# Shaping a minibinder for Yarrowia glutathione S-transferase

The target was a glutathione S-transferase from the yeast Yarrowia. Its binding site was a helical surface, with a hydrophobic stretch beside polar and positively charged side chains.

Target sequence: MAPLPIALNGDFRYVLAASALLPAIGFFHSINTLYWRAQSKTKFPKLFADESVKVDPKIDAAKKRFNCAQKAHLQFTENVNLTLLAGWITGVSYPKEAAGLIAVWAISRFLYVLAYSTGEPNRRMPPNIFNITSQLALIASALFTAFKAIA

Starting 93-residue minibinder: MKNFDDLSEEEIEFLADEFVDFLLDNYVDDPEDIFAVYVALELLKKLAKEKGLLSPFIDKFFDISIDQMRELAKENPEYYSEEKAEKYLKLFQ

All structures and binding effects here were computed and would need experimental confirmation. Each variant was built on the baseline, the best design up to that point. Substitutions were always in the binder, and residues numbered above 100 always belong to the target.

## 1. M1→W + D29→E + L44→E

M1 grazed F147, D29 paired with target K71 and Q75, and L44 rested against L136 and A137. The binder with these substitutions was predicted to fall far short of the baseline. W1 made no lasting contact and E29 kept both polar links, so the likeliest cost was E44 bringing charge to a hydrophobic patch.

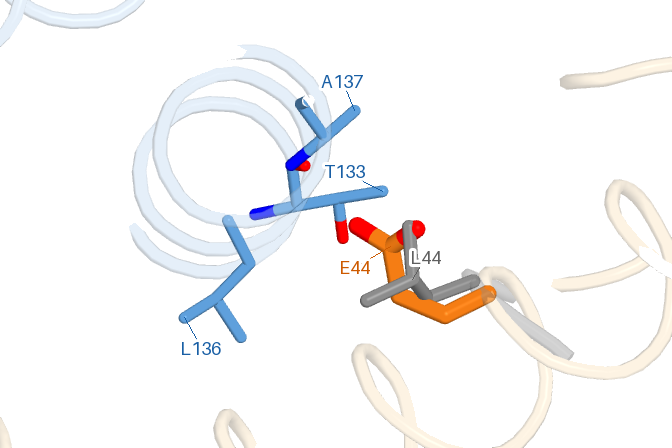
L44→E near T133, L136 and A137, with the old side chain gray, the new one orange and target residues blue. Throughout, dashed lines are the polar contacts of just the one model drawn; only those that persist from model to model count as bonds in the text.

## 2. L23→W + D33→Q

L23 touched L136, while D33 formed a salt bridge with R124 and a hydrogen bond with N128. The pair greatly weakened predicted affinity. Q33 lost the bridge, and although W23 still reached L136, binder Y27 lost contacts. Lost charge and added bulk may both have mattered.

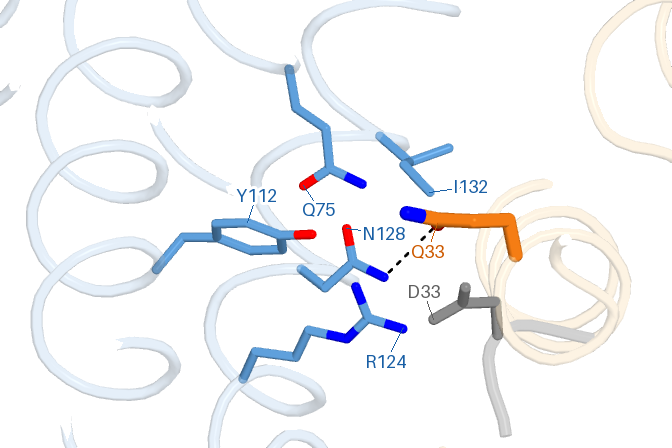
D33→Q near target R124 and N128.

## 3. Y27→R + Y88→R

Y27 lay against I132 and L136 and hydrogen-bonded to Q135; Y88 covered P126 and I129. Following the substitutions, modelled binding was reduced. R27 gained hydrogen bonds but left L136 and approached the like-charged R109, while R88 lost P126. Aromatic rings probably suited these surfaces better.

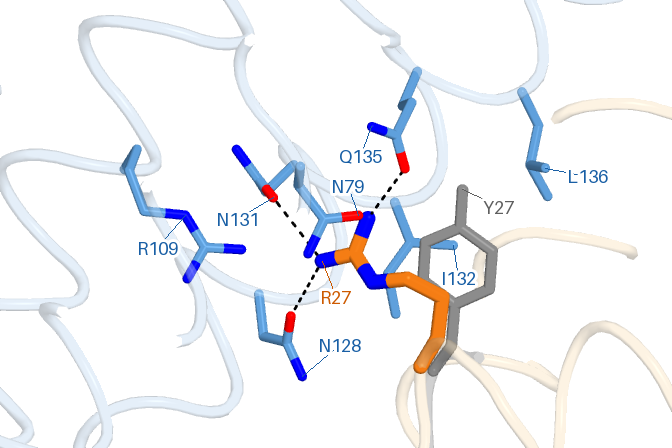
Y27→R near target R109, I132, Q135 and L136.

## 4. L23→H + L43→R + L91→E

L23 contacted L136, L43 skimmed I129, F130 and T133, and L91 met F130. In silico, these changes lowered affinity sharply. No reliable bound arrangement emerged, so contacts cannot explain the result, though all three put polar groups near hydrophobic surface.

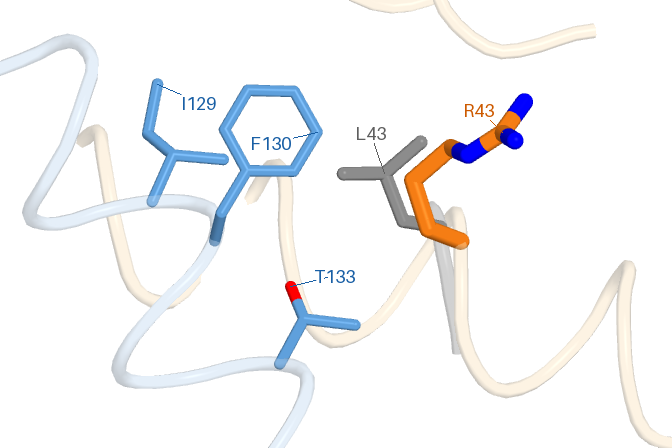
L43→R, overlaid on the baseline's pose, near target I129, F130 and T133.

## 5. E32→S + A36→Q + Y88→F

E32 bridged to R124 and touched N122 and M125, A36 sat loosely near M125 and I129, and Y88 met P126 and I129. With these substitutions, recognition was expected to continue about unaltered. Q36 packed more closely and bonded to N128, and F88 added F130. Binder positions 30 and 32 lost their R124 bridges, however, perhaps cancelling the gains.

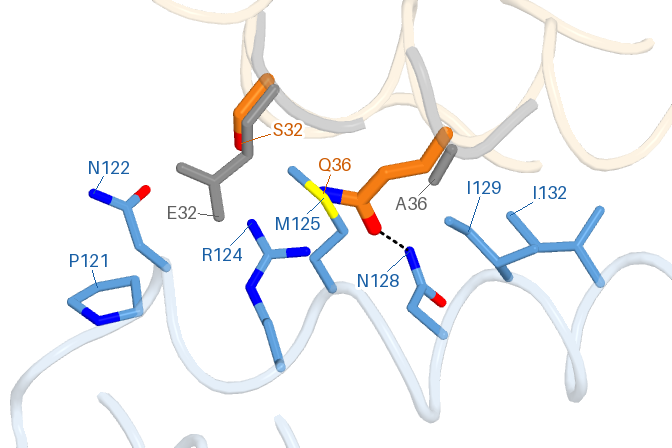
A36→Q + E32→S near target R124, M125 and N128.

## 6. D29→M + V37→F

In the loop, D29 paired with target K71 and Q75; on helix 2, V37 brushed I132. This binder was predicted to underperform the baseline badly. M29 touched the same partners without a salt bridge or hydrogen bond. F37 reached I132 and L136, possibly crowding binder L23 and Y27, which both lost contacts.

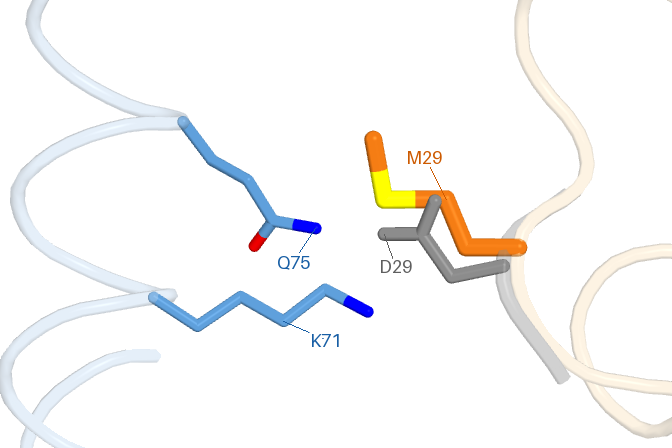
D29→M near target K71 and Q75.

## 7. D29→Y + D33→Q

D29 and D33 formed salt bridges with target K71 and R124, respectively. Replacing both greatly weakened computed affinity. Y29 lay against target K71 and Q75, and Q33 bonded to Y112, but neutral contacts apparently could not replace the charge pairs.

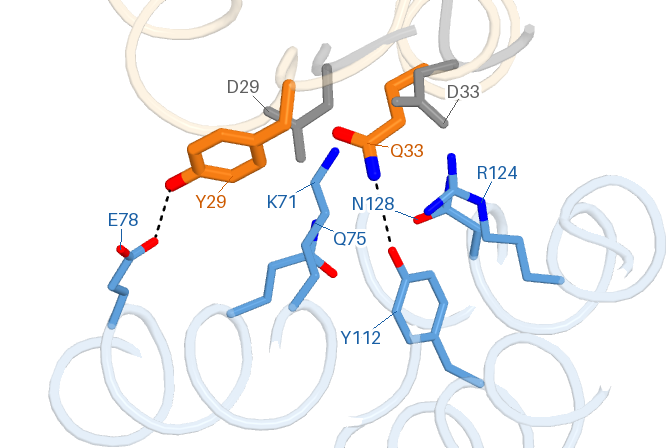
D29→Y + D33→Q near target K71, Q75, Y112 and R124.

## 8. D30→E + A36→N

D30 bridged to R124, while A36 only skimmed M125, N128, I129 and I132. Following these substitutions, predicted binding was enhanced, and the variant became the baseline. N36 hydrogen-bonded to the M125 backbone and nestled against M125 and I129, while binder Y79 also gained M125. Since E30 hardly reached R124, the short amide at 36 seemed the likelier contributor, though it was never tested alone.

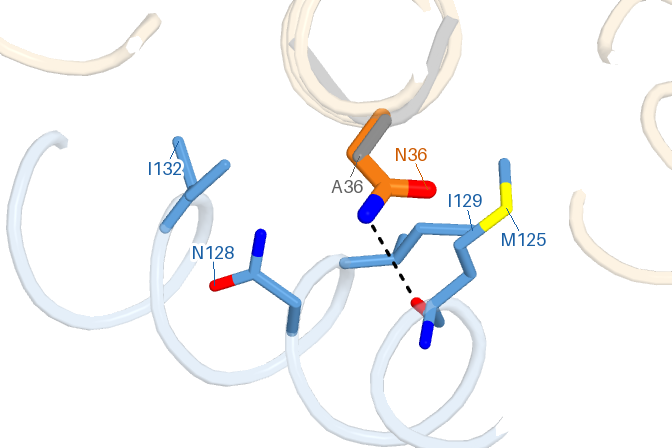
A36→N near target M125, N128, I129 and I132.

## 9. Y27→F + N36→D + Y79→N

Y27 bonded to Q135, N36 bonded to the M125 backbone, and Y79 leaned on N122 and M125. In silico, the combination lowered affinity. F27 kept its packing without the hydrogen bond, D36 bonded to N128 instead, and N79 nearly lost touch. Any of these could have contributed.

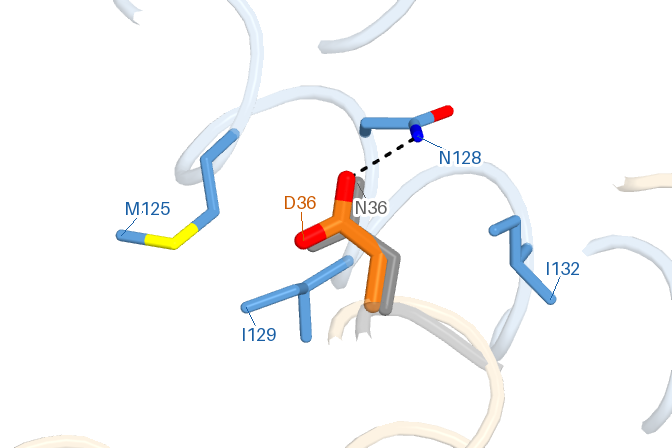
N36→D near target M125, N128 and I129.

## 10. F35→I + Y79→I + Y88→M

F35 and Y79 both touched M125, and Y88 now rested on I129 and F130. With the rings replaced, recognition was expected to deteriorate severely. Both isoleucines largely lost M125, M88 traded F130 for M125, and binder N36 lost its backbone bond. The rings probably supplied reach that the replacements lacked.

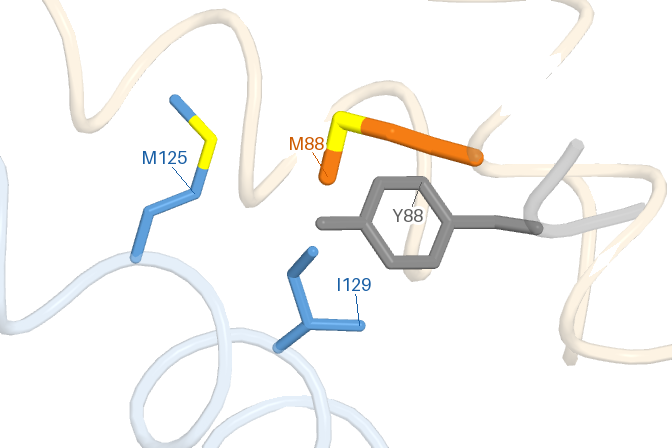
Y88→M near target M125 and I129, with the old binder overlaid on the new pose.

## 11. Y27→R + A40→K

Y27 contacted I132, Q135 and L136, and A40 sat against I132 and T133. The resulting binder was predicted to trail the baseline by a wide margin. It could not be placed reliably, so the cause was uncertain; a long, charged lysine may not have fitted in alanine's space.

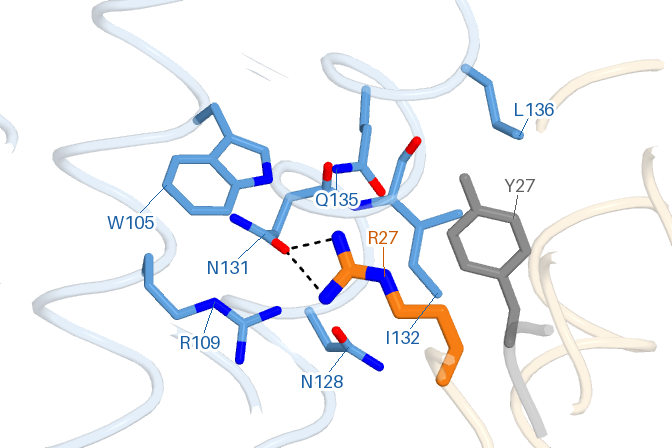
Y27→R near target R109, I132 and Q135.

## 12. L23→K + N36→G + L91→V

L23 met L136, N36 held M125 and I129, and L91 touched F130. These substitutions weakened predicted affinity substantially. K23 and V91 made no stable contact, and G36 lost the backbone bond. New hydrogen bonds from binder E30 and E32 apparently could not compensate.

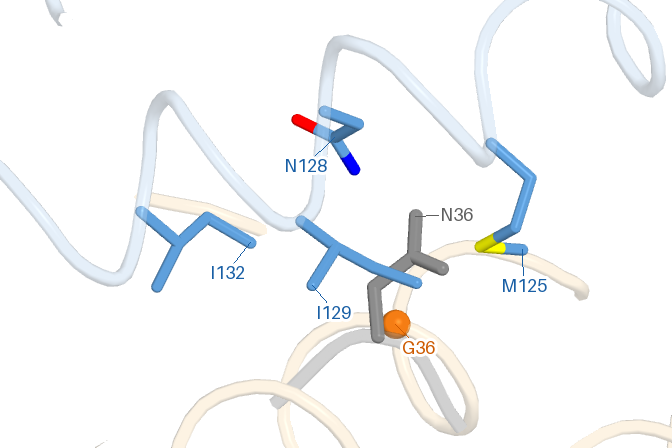
N36→G near target M125, I129 and I132.

## 13. V37→A + L47→M + L91→Y

V37 grazed I132, L47 grazed T133, and L91 lay on F130. Following these changes, modelled binding was greatly reduced. A37 and M47 remained marginal, Y91 left F130, and binder N36 lost its bond to the M125 backbone. Part of the damage may therefore have been indirect.

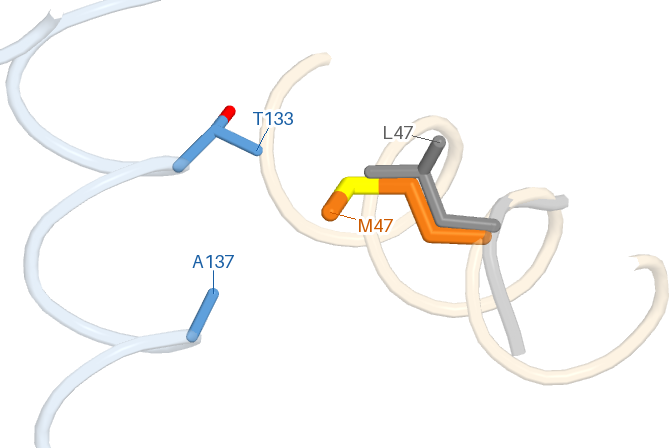
L47→M near target T133 and A137.

## 14. F22→W + N26→K + E32→Q

On helix 1, F22 and N26 had no lasting target contact; E32 bridged to R124 and touched M125. In silico, the trio raised affinity, and it was carried into the baseline. W22 reached L136, K26 hydrogen-bonded to target N79, and Q32 bonded to N122, while binder E30 picked up an R124 bridge. Engaging more of helix 1 while preserving charge pairing plausibly helped, but no single substitution could be credited.

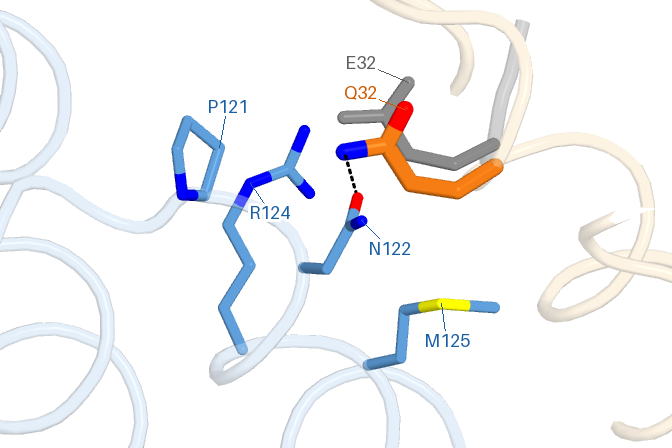
E32→Q near target N122, R124 and M125.

## 15. K26→H + D29→Q + F35→W

K26 bonded to target N79, D29 paired with target K71 and Q75, and F35 touched M125. With these substitutions, recognition was expected to deteriorate. H26 kept its bond, but Q29 lost both polar links and W35 scarcely met M125. Binder E30 switched from R124 to target K71, seemingly an incomplete repair.

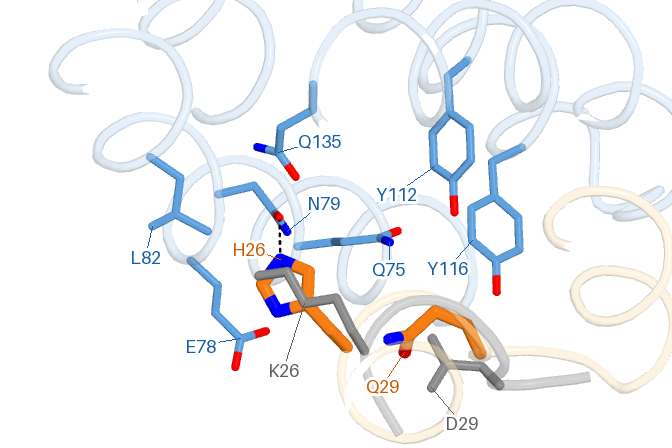
K26→H + D29→Q near target Q75 and N79.

## 16. Q32→M + N36→S + L41→V

Q32 bonded to N122, N36 bonded to the M125 backbone, and L41 brushed L136. This binder was predicted to perform far below the baseline. Its pose shifted and both hydrogen bonds disappeared: M32 offered only packing, S36 moved to N128, and V41 lost touch. The amides may have helped position helix 2.

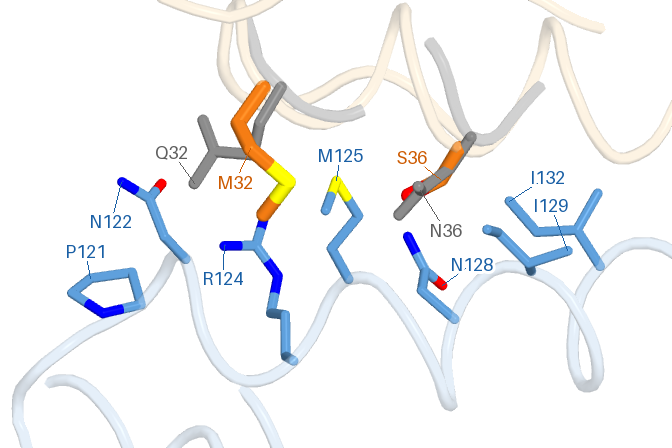
N36→S + Q32→M near target N122, M125 and N128.

## 17. Q32→S + L47→N + Y79→L

Q32 and Y79 both contacted N122 and M125, while L47 skimmed T133. The changes greatly weakened computed affinity. S32 preserved glutamine's contacts, but N47 and L79 disengaged and binder Y88 lost F130, suggesting that lost packing was the main cost.

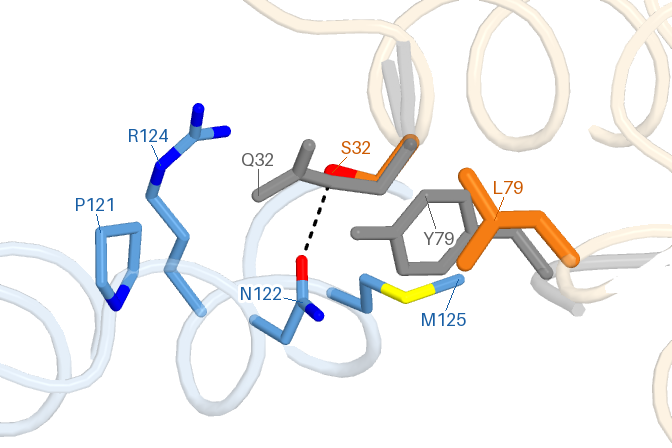
Q32→S + Y79→L near target N122 and M125.

## What this target wants from a binder

The best predicted design was variant 14, carrying F22→W + N26→K + D30→E + E32→Q + A36→N relative to the start.

Final sequence: MKNFDDLSEEEIEFLADEFVDWLLDKYVDEPQDIFNVYVALELLKKLAKEKGLLSPFIDKFFDISIDQMRELAKENPEYYSEEKAEKYLKLFQ

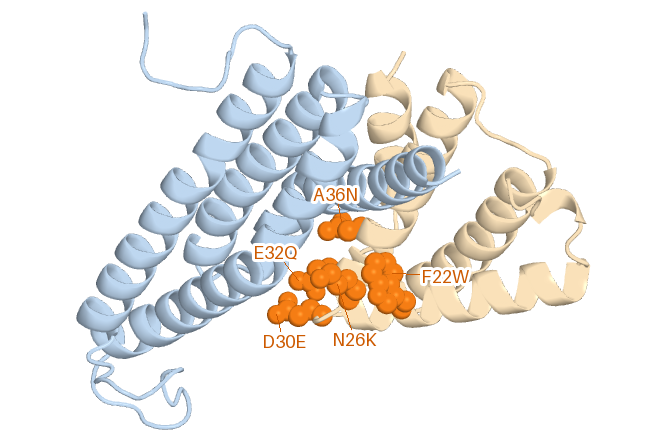
The final complex, with the target pale blue, the binder pale orange and side chains that differ from the start as orange spheres.

Because substitutions came in groups, preferences at individual positions remain inferences. Along the target's hydrophobic stretch, the predictions favored nonpolar or aromatic binder residues: W22, L23, Y27 and L44 around L136, a small A40 against I132 and T133, F35 and Y79 on M125, and Y88 over I129 and F130.

On the polar side, they favored binder acids, with D29 facing target K71, and E30 and D33 facing R124. Hydrogen bonds completed the fit, from binder K26 to target N79, Y27 to Q135, Q32 to N122, and N36 to the M125 backbone.

The predictions disfavored combinations that put charge against the hydrophobic stretch, neutralized binder D29 or D33, or stripped away the rings around M125.